The binder, a nanobody, covered a mostly helical surface of a DUF465 domain-containing protein from a Nitrospirota bacterium, where charged residues bordered a hydrophobic patch leading into the C-terminal tail.

Target sequence: MREQEIMDVLRAENEEFRKLEQEHRALDMKLQQYEGKPYLTAEDEIQIKSIKKQKLARKDRMAELIRQYKRMALANN

Starting nanobody: EVQLVESGGGLVQAGGSLRLSCAASGFTVSTNSMGWYRQAPGKQRVVVASIFRSGIINYPDSVKGRFTISRDNAKNTVYLQMNSLKPEDTAVYYCAKIEWAGGQYTFHWGQGTQVTVSS

Predicted starting complex, target first:
């Protein structure tokens, strides 16, 4: 089963996946606000690093949900 | 108490058809994700059809176009229509209630029904 098909099922069926995807998108939008600044302060650089770390955590959890879906197809006896 | 009772298995010639039934009690099939799985001797139990709470239906490529999952909410029953059967479809077929709870999938299983496809 293709990963895109799995993601479509998770979007429809899994509230945690929907929340993670929404939060990842929101963090992406926050990060884009820094792309328009002519200069980045030290505080800005700390915030950017924090946002990137938070984005990665959401993406890693979404990948784990996809793996759990694949394991569901093989049913753990 | 959740119970799933499969029926409709048997011996059939290659190219034939069977319809499996799964009578559910202790929960409502229309508001739960359900699946049909099969297990051949010495192999893992694998999905052959899923119907999710939303109505989304999935099949693996090995059975797509040949197998059809459906449900009759009035009878609280899930069906698997199996057409164009092949010897490699020979297995014990299980009905499952599929739950997402505590960050993982868990299952309630029926007893299984044997399907044997002769060449």
């Amino acid at each position: 089963m293709r990963e895109q098909e799995i993601m479509d099922v998770l979007r429809a069926e899994n509230e945690e996946f929907r929340k993670l995807e929404q939060e990842h998108r929101a963090l992406d939008m926050k990060l884009q606000q820094y792309e328009g600044k002519p200069y980045l302060t030290a505080e800005d650089e700390i915030q950017i690093k924090s946002i990137k770390k938070q984005k990665l955590a959401r993406k890693d959890r979404m990948a784990e949900l996809i793996r759990q879906y694949k394991r569901m197809a093989l049913a753990n006896n | 108490e959740v119970q799933l009772v499969e029926s409709g298995g048997g011996l059939v010639q290659a190219g034939g058809s069977l319809r499996l039934s799964c009578a559910a009690s202790g929960f409502t099939v229309s508001t739960n994700s359900m699946g049909w799985y099969r297990q051949a001797p010495g192999k893992q139990r694998v999905v052959v059809a899923s119907i999710f709470r939303s109505g989304i239906i999935n099949y693996p490529d090995s059975v797509k176009g040949r197998f059809t999952i459906s449900r009759d909410n009035a009878k609280n029953t899930v069906y698997l229509q199996m057409n164009s059967l092949k010897p490699e479809d020979t297995a014990v077929y299980y009905c499952a209630k599929i739950e997402w709870a505590g960050g993982q999938y868990t299952f309630h299983w029926g007893q299984g029904t044997q399907v044997t496809v002769s060449s």

All structures and changes in binding came from computation, not experiment. Residues are numbered sequentially along each chain, without an antibody numbering scheme.

## Trial 1

The first edits, in the binder's CDR2 loop, were S to R at position 54 and I to K at position 56. S54 had hydrogen-bonded to target E13, and I56 had touched target V9. The variant ranked higher and became the current lead. R54 hydrogen-bonded to the backbone of target A12, while K56 lay across target V9, A12 and E13. Long, positive side chains probably suited the acidic E13.

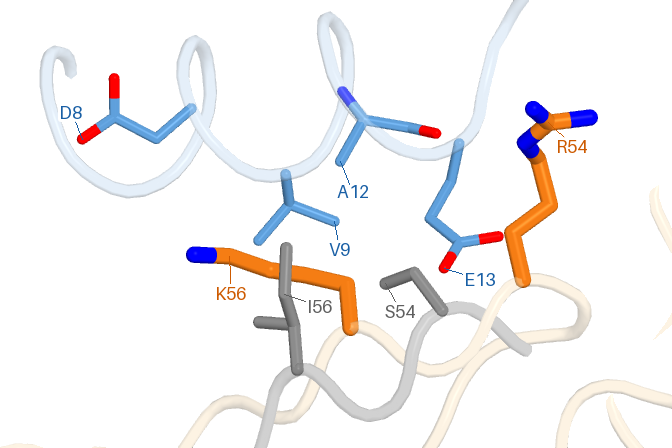
S to R at position 54 and I to K at position 56 near target V9, A12 and E13, with old side chains gray, new ones orange and target residues blue. Each close-up shows one of several predicted models, with close polar atoms joined by dashes; the description keeps to bonds found in a majority of the models.

## Trial 2

N to D at position 58 altered a residue that touched target V9 and hydrogen-bonded to target Y69. The edit was computed to be favorable and was kept. D58 preserved both contacts and added a salt bridge to target R2, apparently outweighing repulsion from target E5.

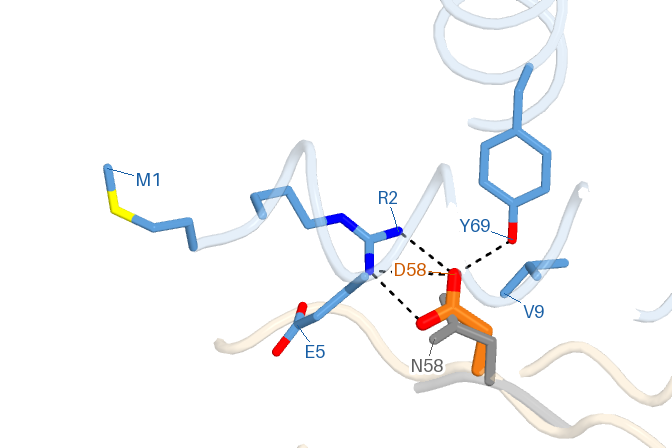
N to D at position 58, near target R2, E5 and Y69.

## Trial 3

This trial combined F to L at position 52, R to K at position 53 and K to I at position 56. F52 had spanned target V9, E13, Y69 and M72, while R53 and K56 also contacted E13. The variant ranked far lower. L52 reached only target E13, I56 lost target A12, and binder D58 lost its salt bridge, suggesting a broadly loosened interface.

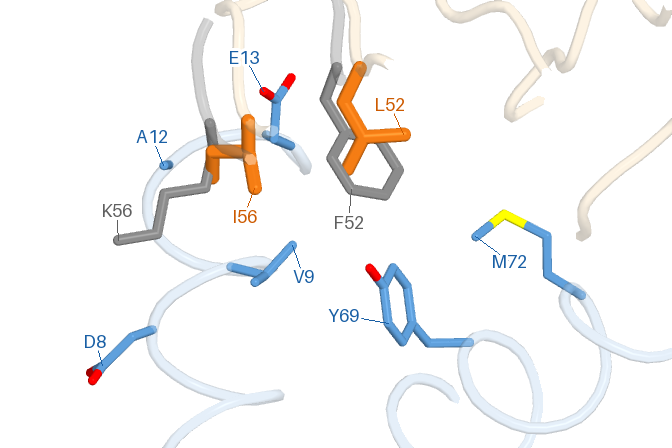
F to L at position 52 and K to I at position 56, near target V9 and E13.

## Trial 4

R to K at position 53, whose backbone hydrogen-bonded to target E13, was next tried alone. It was predicted to be tolerated, with no real gain, and the current lead stood. The bond persisted, presumably because it needed no particular side chain.

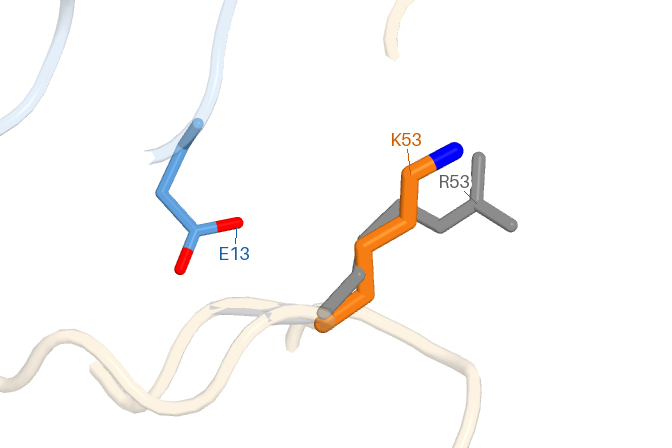
R to K at position 53, beside target E13.

## Trial 5

The edits were F to Y at position 52, R to L at position 54 and F to S at position 107. Both phenylalanines had touched target M72, and R54 had contacted target A12 and E13. The combination was predicted to be severely damaging. No reliable pose emerged, so contacts could not explain the result.

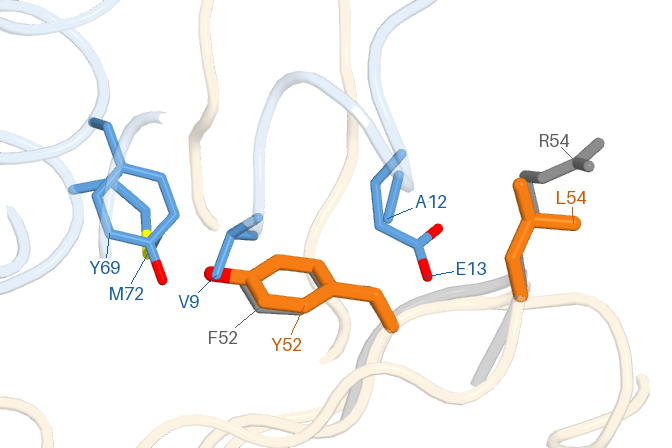
F to Y at position 52 and R to L at position 54, overlaid on the earlier pose near target E13 and Y69.

## Trial 6

R to H at position 54 accompanied Y to A at position 105, in CDR3. R54 had rested against target E13, and Y105 against target Q68, Y69 and M72. This pair ranked far below the current lead. The binder could not be placed with confidence, leaving lost aromatic packing as only a possible cause.

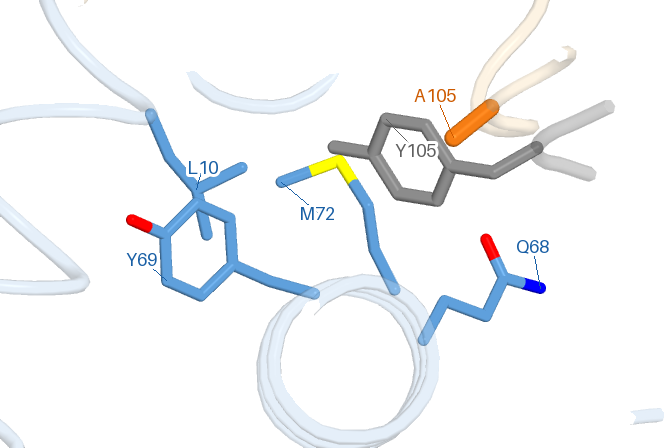
Y to A at position 105, near target Q68, Y69 and M72.

## Trial 7

K to I at position 56 came with I to K at position 57 and F to Y at position 107. K56 had covered target V9, A12 and E13, I57 had no consistent partner, and F107 had touched target M72 and A75. The set was computed to be unfavorable. Y107 gained a hydrogen bond to the backbone of target M72, but I56 missed target V9 and binder G55 lost its bond to target E13, perhaps the greater cost.

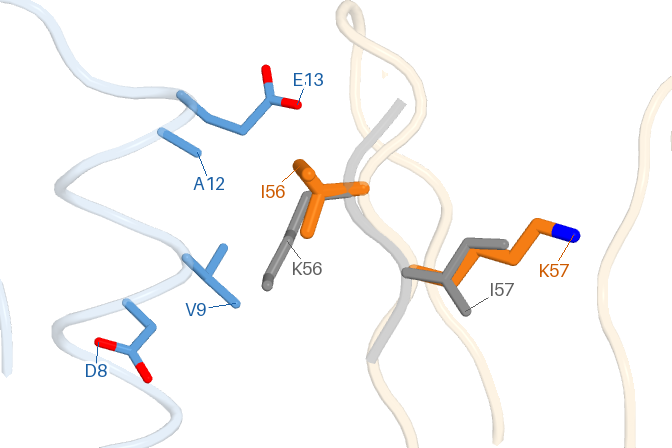
K to I at position 56 and I to K at position 57, near target V9 and E13.

## Trial 8

R to K at position 53 was joined by G to Q at position 103 and Q to E at position 104. The backbones of R53 and G103 had bonded to target E13 and Q68, respectively, and Q104 had grazed Q68. Predicted to be advantageous, the set became the current lead. Q103 and the backbone of binder G102 now hydrogen-bonded to target R61. That may explain the gain, although neither CDR3 edit was isolated.

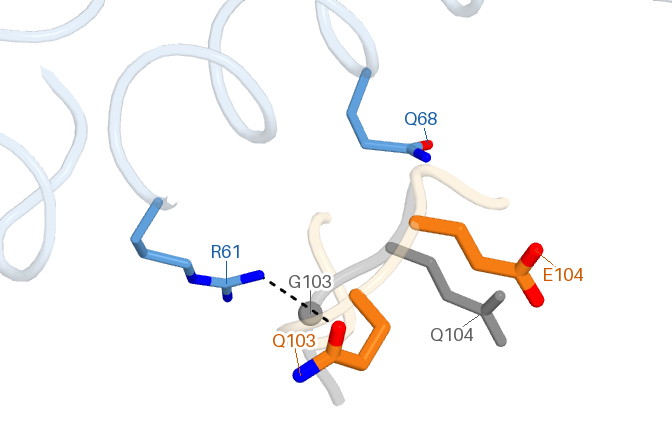
G to Q at position 103 and Q to E at position 104, near target R61 and Q68.

## Trial 9

F to L at position 52 was paired with Q to G at position 103. F52 had bridged target V9, E13, Y69 and M72, and Q103 had bonded to target R61. The variant ranked much lower. L52 kept only target E13, and G103 returned to target Q68. Leucine was probably too small for the patch, though the reversal at 103 may have contributed.

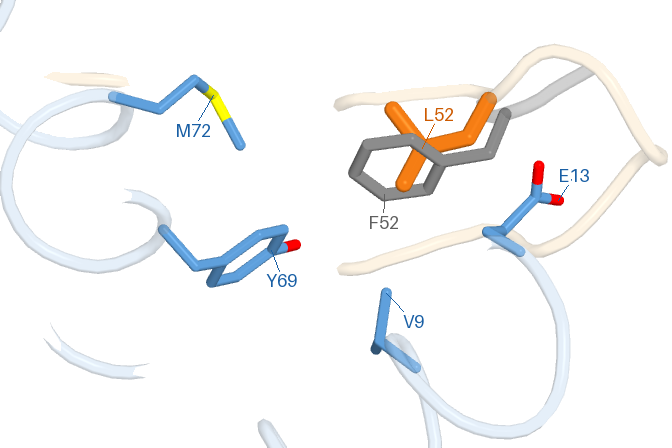
F to L at position 52, near target V9, E13, Y69 and M72.

## Trial 10

Y to V at position 105 replaced the ring lying against target Q68, Y69 and M72. The edit was computed to be unfavorable. V105 reached only M72, and binder W100 shifted from target L65 and Q68 to Y69 and M72. The tyrosine therefore seemed both to cover the patch and to position its neighbors.

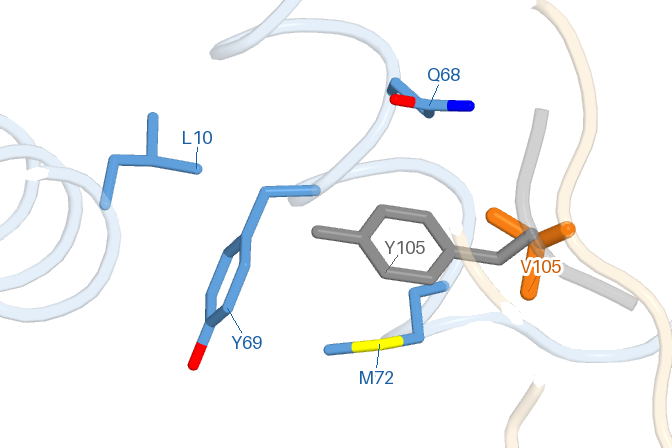
Y to V at position 105, near target Q68, Y69 and M72.

## Trial 11

R to K at position 54 changed a residue contacting target E13 near target R18. The variant ranked about level with the current lead and was not adopted. K54 made the same contacts, suggesting that either long, positive side chain served.

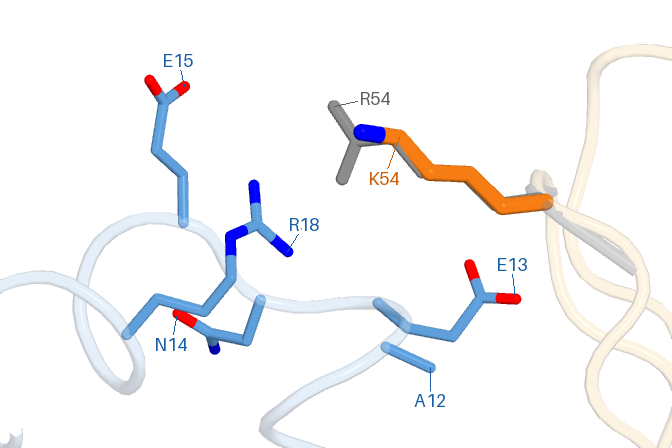
R to K at position 54, near target E13 and R18.

## Trial 12

The edits were R to N at position 54 and D to E at position 58. R54 had contacted target E13, and D58 target R2, V9 and Y69. Together they were computed to be strongly unfavorable. Without a dependable pose, the cause remained unclear.

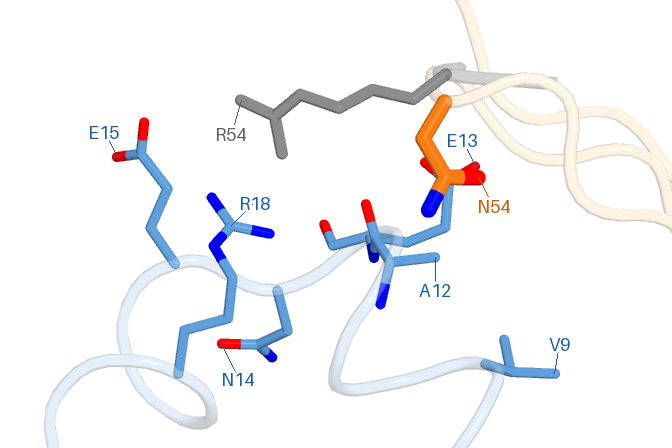
R to N at position 54, overlaid on the earlier pose near target E13 and R18.

## Trial 13

This trial combined K to W at position 56, Y to Q at position 59 and F to L at position 107. K56 had covered target V9, A12 and E13, Y59 had brushed target R2, and F107 had touched target M72 and A75. The variant ranked lower. W56 additionally reached target D8, but L107 lost target M72. Either that gap or the missing positive charge could have been responsible.

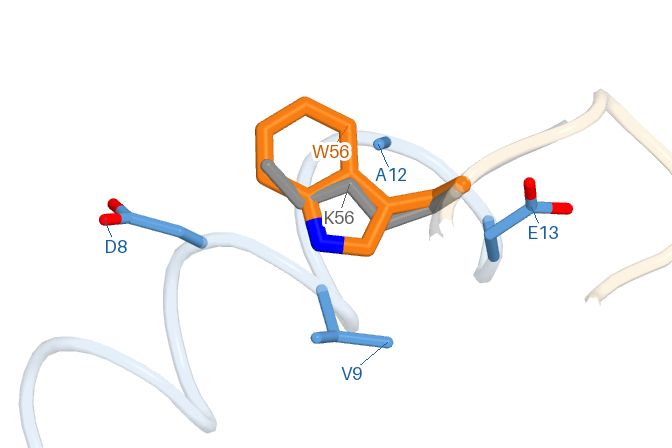
K to W at position 56, near target D8, V9, A12 and E13.

## Trial 14

F to M at position 52 came with G to F at position 55 and Y to N at position 59. F52 had spanned the hydrophobic patch, G55 had bonded to target E13, and Y59 had skimmed target R2. The set was predicted to be highly damaging. M52 kept only target E13, and F55 settled on target V9 and E13 while binder R54 and K56 lost packing, possibly crowded out by the new ring.

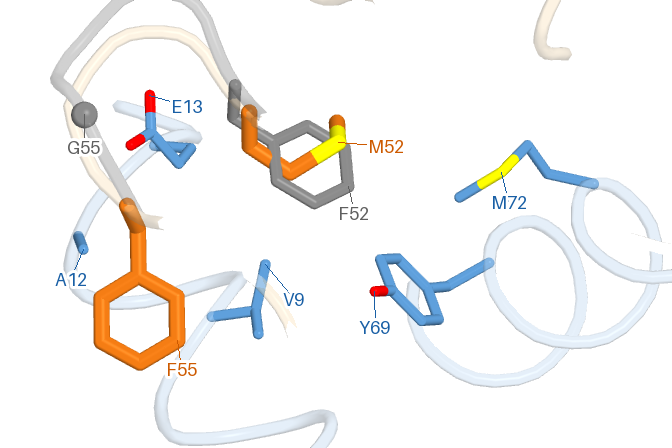
F to M at position 52 and G to F at position 55, near target V9 and E13.

## Trial 15

F to Y at position 52 and K to L at position 56 replaced residues that both touched target V9 and E13. The pair ranked far lower. Y52 retained the ring's packing and hydrogen-bonded to target Y69, but L56 lost target A12, and binder D58 lost target R2 and V9. The added hydroxyl, the lost charge or both may have unsettled CDR2.

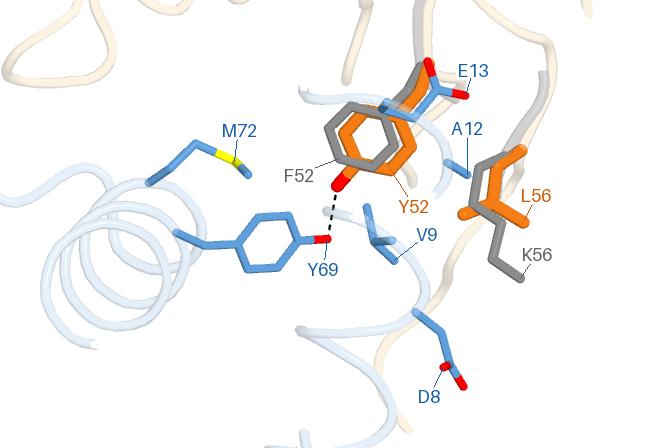
F to Y at position 52 and K to L at position 56, near target E13 and Y69.

## Trial 16

The edits were S to T at position 50, F to M at position 52 and F to N at position 107. S50 had lacked a stable contact, whereas both rings had touched target M72. The combination was computed to be unfavorable. M52 retained only target E13, and N107 merely grazed target A75. Light contact between T50 and target Y69 and M72 apparently could not compensate.

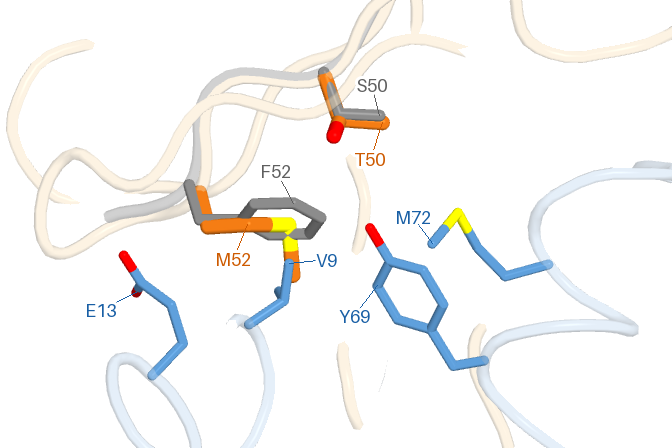
S to T at position 50 and F to M at position 52, near target Y69 and M72.

## What the predictions favored

The best design came from trial 8 and carried K53, R54, K56, D58, Q103 and E104. It ranked far higher than the start, with a confidently predicted interface.

Final nanobody: EVQLVESGGGLVQAGGSLRLSCAASGFTVSTNSMGWYRQAPGKQRVVVASIFKRGKIDYPDSVKGRFTISRDNAKNTVYLQMNSLKPEDTAVYYCAKIEWAGQEYTFHWGQGTQVTVSS

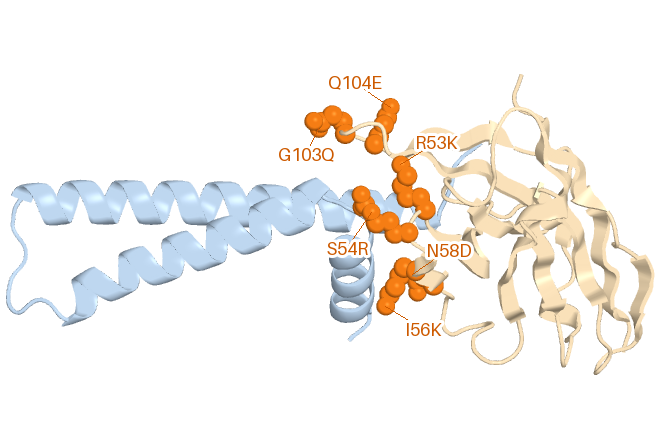
The final complex, with the target pale blue, the binder pale orange and side chains differing from the start as orange spheres.

The predictions favored aromatic cover around target Y69 and M72, supplied by binder F52, Y105 and F107, while framework residues Y37, V46, V47 and W109 held the target's tail. Every variant replacing F52, Y105 or F107 ranked lower, although only Y105 was edited alone.

Around that patch, the preferred binder had long, positive side chains at 54 and 56 near target E13, aspartate at 58 facing target R2, and glutamine at 103, introduced alongside E104, reaching target R61. Arginine and lysine were interchangeable at 53 and 54. Judging mostly from combined edits, the changes to avoid were shrinking the aromatic residues, removing the positive charges at 54 and 56, and adding bulk at 55.